The starting design was a 113-residue nanobody (VHH) modelled against PrsL from Streptomyces, whose sequence here may represent a single domain.

Target sequence: MRIADARHFATEYLARSQRGRRSPLPESASEAVHLVVSELITNSVKYGADPIELTLSLADDTVTVTVRDGDTTLPAPKPADPARVGQHGLEIVAALSQAVDVRREPSGKRITARIALD

Starting nanobody: QVQLVESGGGLVQPGRSLRLSCAASGYTLSGQLVAWYRQAPGKQRELVASIRSSSKIKYADSVKGRFTISRDNGKNTVYLQMNSLKPEDTAVYYCNVMVEDYWGQGTQVTVSS

Predicted starting complex, target first:
């Protein structure tokens, strides 16, 4: 899975979800969803394994972003380093999310982020 | 040229307070995800607090209730108010613009009796 395809999928999902809403999705919420999708897919591409699956859902003004990949190894803590780039992507996800859940599954792992739309 | 400059660190006794400032030049902090990290000698750097807006703030469990992150958009500055300081808060504190991955050079905080 390419990061650009995942971003496009998120754009299409939010556009369809917008059509059913009484009020517009805030632009800051849309940006947060795109950033979270990008960081989670990057994590699975760089440190996980195929197959990589992206799922989006919306309930109670909360978008749930779920990424599954085929690597059962859970993310290990990594030192923050001013010289490195992109190495704190999961910290970005946590900062943008109400909750982040990481679970091992028989065939891989699942990372779920819940993002408030308000 | 983007620069983040931390200031406000020092040597204080336990229970005292300090306010750290992170002033940005060449980059507008308004609307951005900004964080404070700290690194103690021999330890991994850890996230202390992050702010995206006044209603989107996160804290590490070890500092909740004692530290407050805030932003003054008019001064293009992010603050960390550190109350009830403990020896375990001793570290170099770094300002970070998380998505762009800009870092300051850090400011030393030492809490010692």
């Amino acid at each position: 899975m390419r990061i650009a395809d995942a971003r496009h999928f998120a754009t299409e999902y939010l556009a369809r979800s917008q059509r059913g809403r009484r009020s517009p999705l805030p632009e800051s919420a849309s940006e947060a969803v795109h950033l979270v999708v990008s960081e989670l897919i990057t994590n699975s591409v760089k440190y996980g394994a195929d197959p990589i699956e992206l799922t989006l859902s919306l309930a109670d003004d909360t978008v749930t972003v779920t990424v599954r990949d085929g690597d059962t190894t859970l993310p290990a803590p990594k030192p923050a380093d001013p010289a490195r780039v992109g190495q704190h992507g999961l910290e970005i996800v946590a900062a943008l999310s109400q909750a982040v859940d990481v679970r091992r599954e028989p065939s891989g792992k699942r990372i779920t982020a819940r993002i408030a739309l308000d | 040229q983007v620069q983040l400059v931390e200031s406000g660190g020092g040597l204080v006794q336990p229970g005292r307070s300090l306010r750290l400032s992170c002033a940005a030049s060449g980059y507008t902090l308004s609307g951005q995800l900004v964080a404070w990290y700290r690194q103690a000698p021999g330890k991994q750097r850890e996230l202390v607090a992050s702010i995206r807006s006044s209603s989107k703030i996160k804290y590490a469990d070890s500092v909740k209730g004692r530290f407050t992150i805030s932003r003054d958009n008019g001064k293009n500055t992010v603050y960390l108010q550190m109350n009830s300081l403990k020896p375990e808060d001793t570290a170099v504190y770094y300002c970070n613009v998380m998505v762009e991955d800009y870092w300051g050079q850090g400011t030393q905080v030492t809490v010692s009796s």

All structures and binding effects here were computed, and would need experiments to confirm them. Numbering is sequential along each chain and follows no antibody scheme.

The nanobody lay along the target helix spanning H88 to L96. In CDR3, M98 rested on target H88, E91, I92 and A95, its backbone and D101 both hydrogen-bonded to target H88, and V99 touched target L35. CDR1's L33 met target A95 and L96. Framework residues Y37, Q44, R45 and W103 covered the target loop at P79, A80 and P82, with Y37 also hydrogen-bonding to target H88 and E91. In CDR2, R52 and K56 formed salt bridges with target E31 and D118 respectively, and K58 hydrogen-bonded to the backbone of target S97. Each new design was built from, and compared with, the best so far, the incumbent.

Design 1 changed M to L at position 98, in CDR3. With leucine in place, the binder was predicted to bind far worse. Methionine had touched four residues of the target helix, whereas the variant could not be placed reliably. Leucine is also hydrophobic but is shorter and branched, so reach and flexibility may have mattered.

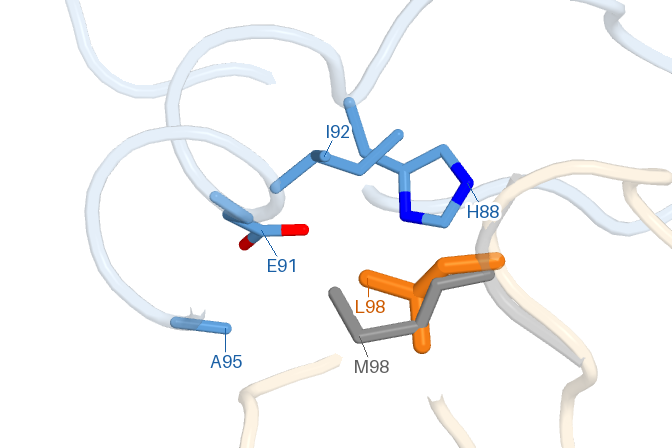
M to L at position 98, overlaid on the incumbent's pose, with the old side chain gray, the new one orange, and target H88, E91, I92 and A95 blue. The close-ups each come from a single predicted structure, whose polar contacts are dashed; some don't hold up in repeat predictions, and the text doesn't count them.

Design 2 combined K to Y at position 56, in CDR2, with M to L at position 98. Recognition of the target was expected to deteriorate sharply. Tyrosine removed the charge that had paired with target D118, and no dependable binding mode emerged. Since L98 had already failed alone, this said little about tyrosine.

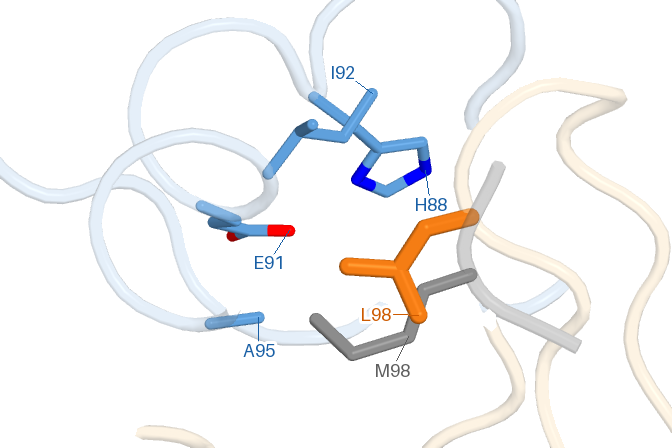
M to L at position 98, beside target H88, E91, I92 and A95.

Design 3 paired K to R at position 58, in CDR2, with M to L at position 98. In silico, affinity fell steeply. Arginine could in principle have kept lysine's hydrogen bond to the target S97 backbone, but the complex was too uncertain to tell. The leucine alone could have accounted for the loss.

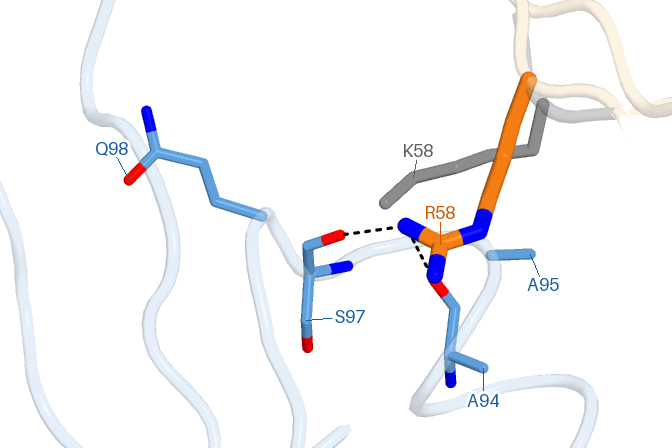
K to R at position 58, near target A94, A95, S97 and Q98.

Design 4 changed M to K at position 98. With this change, modelled binding was much poorer, and the nanobody's position became uncertain. Lysine is long and unbranched like methionine, but its charged tip probably suited the nonpolar surface of target I92 and A95 poorly, even with E91 nearby.

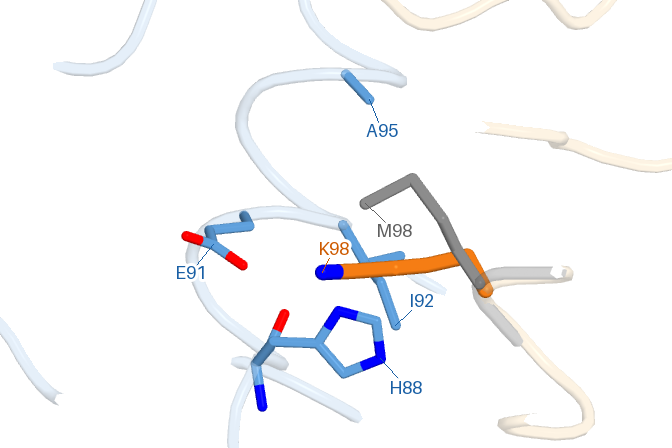
M to K at position 98, overlaid on the incumbent's pose by target H88, E91, I92 and A95.

Design 5 made K to V at position 58 and, in CDR3, N to Q at position 96, M to L at position 98 and D to Y at position 101. Predicted recognition deteriorated greatly. Binder N96 had grazed target H88, while K58 and D101 had supplied hydrogen bonds. The new contacts could not be established, and L98 again obscured the other changes.

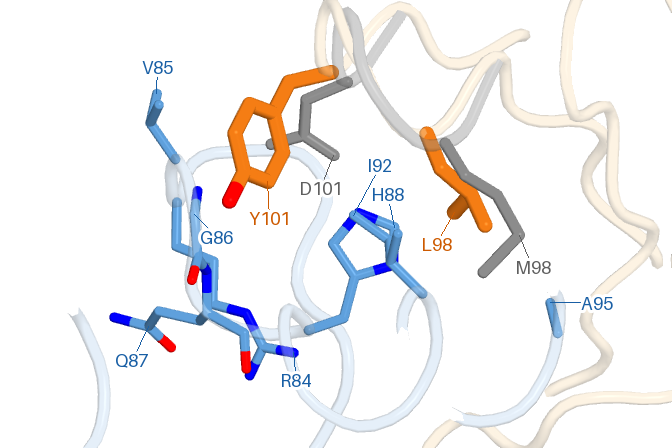
D to Y at position 101 and M to L at position 98, overlaid on the incumbent's pose near target R84, H88, I92 and A95.

Design 6 made L to P at position 33, R to I at position 52, K to V at position 58 and N to K at position 96, spanning all three CDRs. Computed affinity was far lower, with no trustworthy arrangement. The side chains that had bonded to target E31 and S97 were gone, and proline might have distorted the binder's backbone opposite target A95 and L96. No single cause was isolated.

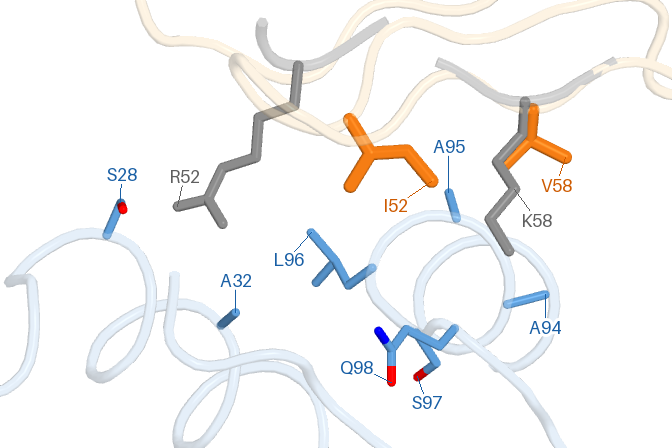
R to I at position 52 and K to V at position 58, overlaid on the incumbent's pose near target S28, A32, L96 and S97.

Design 7 altered CDR2 with R to L at position 52, S to N at position 53, K to Y at position 56 and K to R at position 58. With these in place, the binder was predicted to bind better, and it became the incumbent. L52 gave up the salt bridge to target E31 and lay against A32 and L96. Y56 exchanged the salt bridge to target D118 for contact with S28, A29, A32, L96 and I115, plus a hydrogen bond to the A116 backbone.

N53 reached target S28, where serine had made no lasting contact. R58 kept the bond to target S97 and added A95, while binder L33 shifted from target A95 to I92. Covering this largely nonpolar patch seemed worth more than two salt bridges, which must compete with water, although the credit belonged to the set.

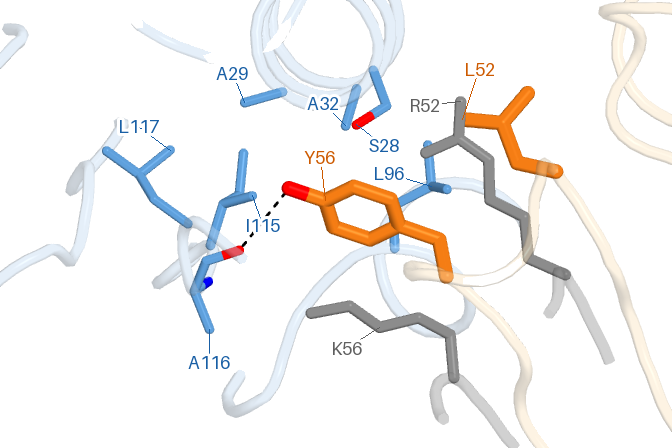
K to Y at position 56 and R to L at position 52, among target S28, A29, A32, L96, I115 and A116.

Design 8 made R to M at position 58 and V to F at position 99. Recognition was expected to be far poorer, and no reliable complex formed in the model. Methionine could not donate arginine's hydrogen bond to target S97, and phenylalanine may have been too bulky where valine had met target L35.

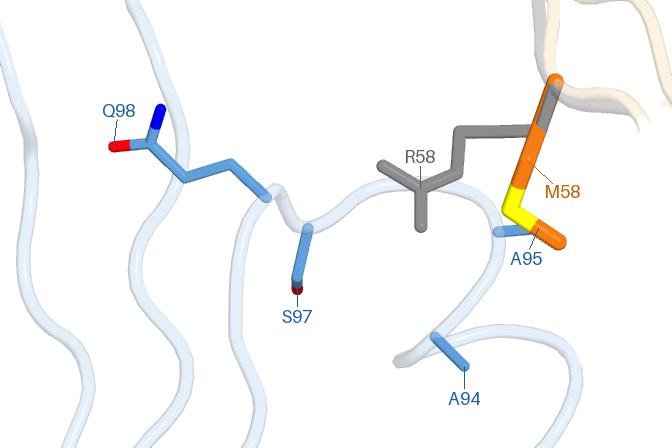
R to M at position 58, overlaid on the incumbent's pose near target A94, A95, S97 and Q98.

Design 9 applied M to L at position 98 to the new incumbent. In silico, this lowered affinity. M98 had been resting on target E91 and I92 with its backbone bonded to H88, and leucine again left the placement unresolved. The altered CDR2 apparently did not remove the preference for methionine.

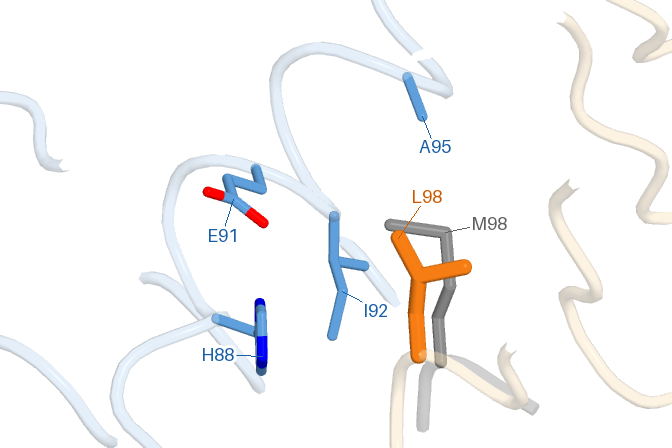
M to L at position 98, next to target H88, E91, I92 and A95.

Design 10 made N to R at position 53, Y to T at position 56, N to S at position 96 and D to L at position 101. Carrying these, the binder was predicted to bind much worse, and its orientation was unclear. Threonine was probably too small to cover tyrosine's patch, and serine may have missed the hydrogen bond that N96 by then made to target H88. The changes beside target S28 and R84 could also have contributed.

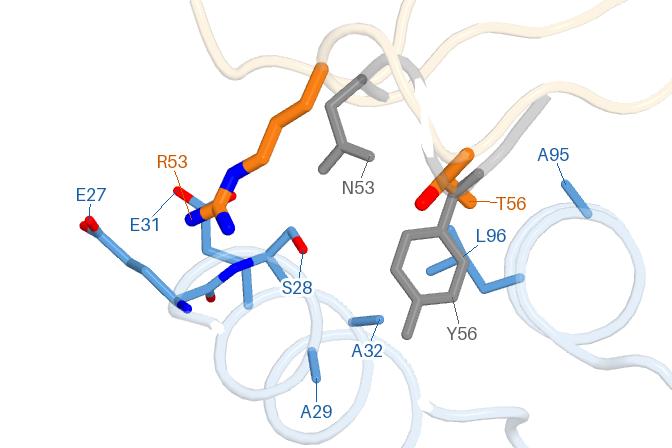
Y to T at position 56 and N to R at position 53, overlaid on the incumbent's pose near target S28, E31, A32 and L96.

Design 11 changed Y to K at position 56, restoring the starting residue. Modelled recognition deteriorated. Lysine kept a hydrogen bond to the target A116 backbone but lost the ring's broad contact, and binder V99 left target L35. This isolated a benefit of tyrosine and suggested that it came from packing.

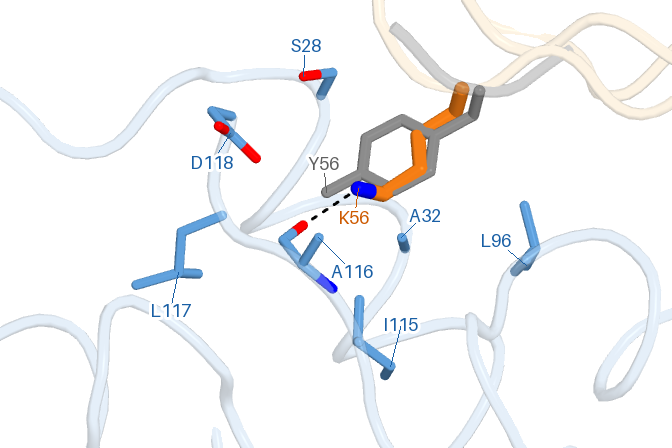
Y to K at position 56, with target S28, A32, L96, A116 and D118.

Design 12 made Q to E at position 32, in CDR1, and I to T at position 57, in CDR2. Computed affinity rose, and both were carried into the new incumbent. Neither position touched the target consistently before or after, so direct contacts did not explain the gain. Elsewhere, binder L47 met target A95, and S50 and Y56 gained hydrogen bonds to the backbones of target A95 and L96 respectively. Y37 lost its bond to target E91, and Y56 its contact with I115. The nanobody may have settled a little differently.

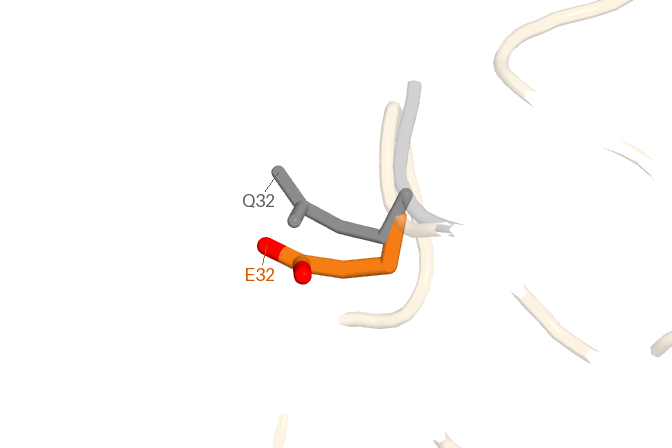
Q to E at position 32, with no target residue near enough to be drawn.

Design 13 changed R to N at position 58. With asparagine there, predicted binding was worse. Arginine had lain across target A95 and L96, whereas the shorter side chain only hydrogen-bonded to the A95 backbone. More distant contacts also disappeared: binder Y37 with target A80, Q44 with P79, and a salt bridge from D101 to R84. Arginine's long side chain may have helped seat the whole nanobody.

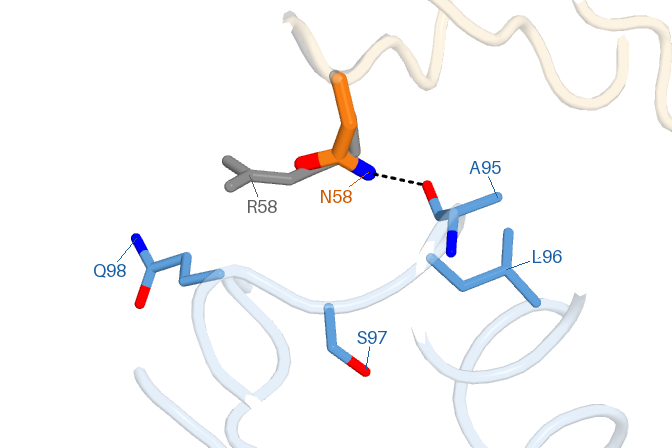
R to N at position 58, beside target A95, L96, S97 and Q98.

Design 14 changed Y to W at position 56. Recognition was predicted to decline. Tryptophan still covered target S28, A29 and A32 and extended to I115, A116 and L117, but it left L96 and made neither of tyrosine's hydrogen bonds to the L96 and A116 backbones. A larger ring apparently could not replace tyrosine's combination of fit and hydroxyl group.

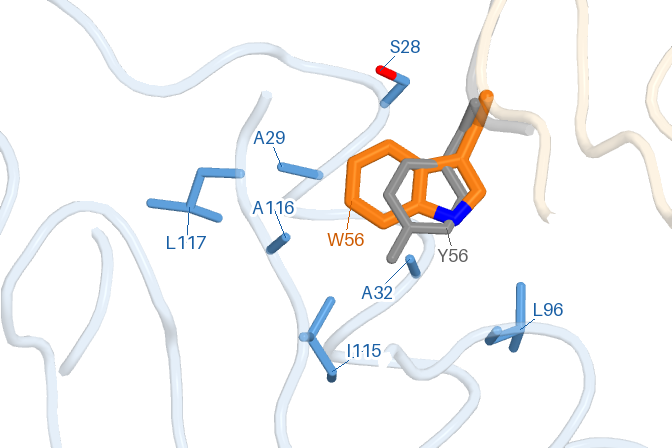
Y to W at position 56, among target S28, A29, A32, L96, I115, A116 and L117.

Design 15 made S to F at position 50, S to A at position 55 and R to K at position 58 in CDR2, plus M to Q at position 98. In silico, affinity dropped greatly, and the new contacts were indeterminate. S55 had only brushed target S28. Likelier causes, though not separable, were a bulky ring where S50 had bonded to target A95 and a polar amide where M98 had covered I92.

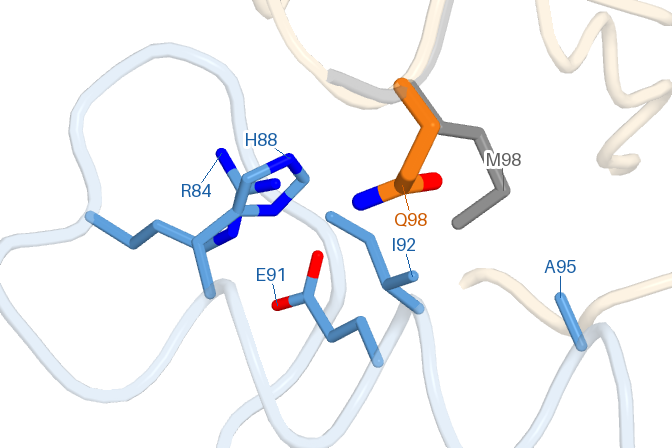
M to Q at position 98, overlaid on the incumbent's pose by target R84, H88, E91, I92 and A95.

Design 16 changed N to G at position 53. With glycine in place, the binder was expected to bind better, and it became the incumbent. Asparagine had by then been hydrogen-bonding to target E31, while glycine merely skimmed S28. However, neighbouring binder L52 gained contact with target L35. Removing the side chain, or freeing the backbone, may have let the leucine sit closer to the helix.

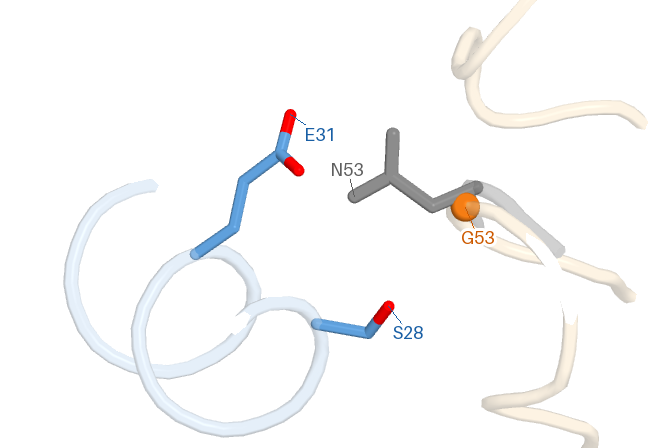
N to G at position 53, near target S28 and E31.

Design 17 made S to R at position 50, G to T at position 53, Y to D at position 56 and D to N at position 101. Predicted recognition deteriorated severely. R50 kept the bond to target A95, T53 touched target S28, and R58 regained its bond to target S97. But D56 retained only target S28, and N101 traded the salt bridge to target R84 for backbone hydrogen bonds to D81 and R84. Binder L47 lost target A95, and L52 lost L35 and L96. The new polar contacts seemed unable to repay the lost packing.

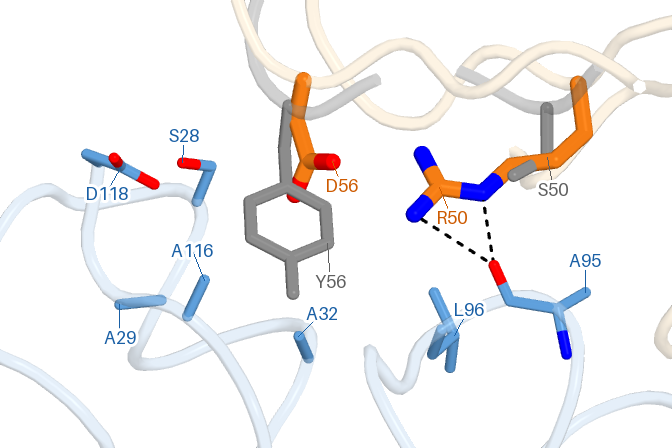
Y to D at position 56 and S to R at position 50, with target S28, A32, A95, L96 and A116.

Design 16 was the best overall, with far better predicted binding than the start and a moderately confident interface. Its new residues were E32, L52, G53, Y56, T57 and R58.

Final nanobody: QVQLVESGGGLVQPGRSLRLSCAASGYTLSGELVAWYRQAPGKQRELVASILGSSYTRYADSVKGRFTISRDNGKNTVYLQMNSLKPEDTAVYYCNVMVEDYWGQGTQVTVSS

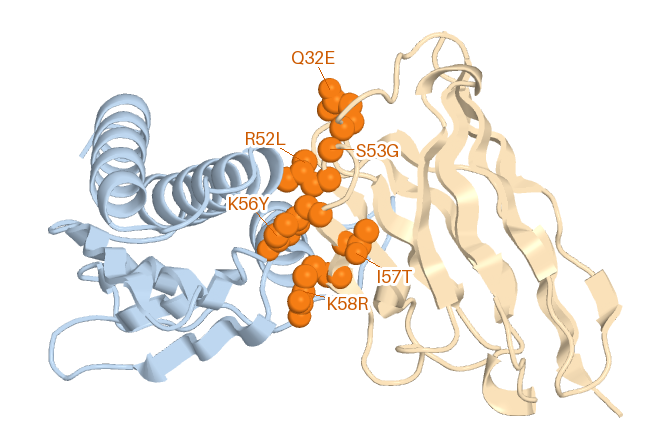
The final complex, with the target pale blue, the binder pale orange, and side chains differing from the start as orange spheres.

The predictions favored a binder that covered the target's nonpolar helical surface at A32, L35, I92, A95 and L96 while hydrogen-bonding to nearby backbone. Single changes supported flexible, nonpolar methionine at binder position 98, tyrosine with both ring and hydroxyl at 56, long arginine over asparagine at 58, and glycine over asparagine at 53. Hydrophobic L52, and E32 and T57 outside the contact surface, were supported only within groups. Around this core, binder L33, L47 and S50 met target A95 and L96, D101 paired with target R84, and the untested Y37, Q44, R45 and W103 held the loop from P79 to P82.

The predictions disfavored leucine or lysine at 98 and lysine or tryptophan at 56. Small polar residues at 56, bulky ones at 50 or 99, proline at 33 and loss of the acid at 101 appeared only in losing combinations, so they called for caution on weaker evidence. On the CDR2 side, close packing generally seemed to count for more than salt bridges.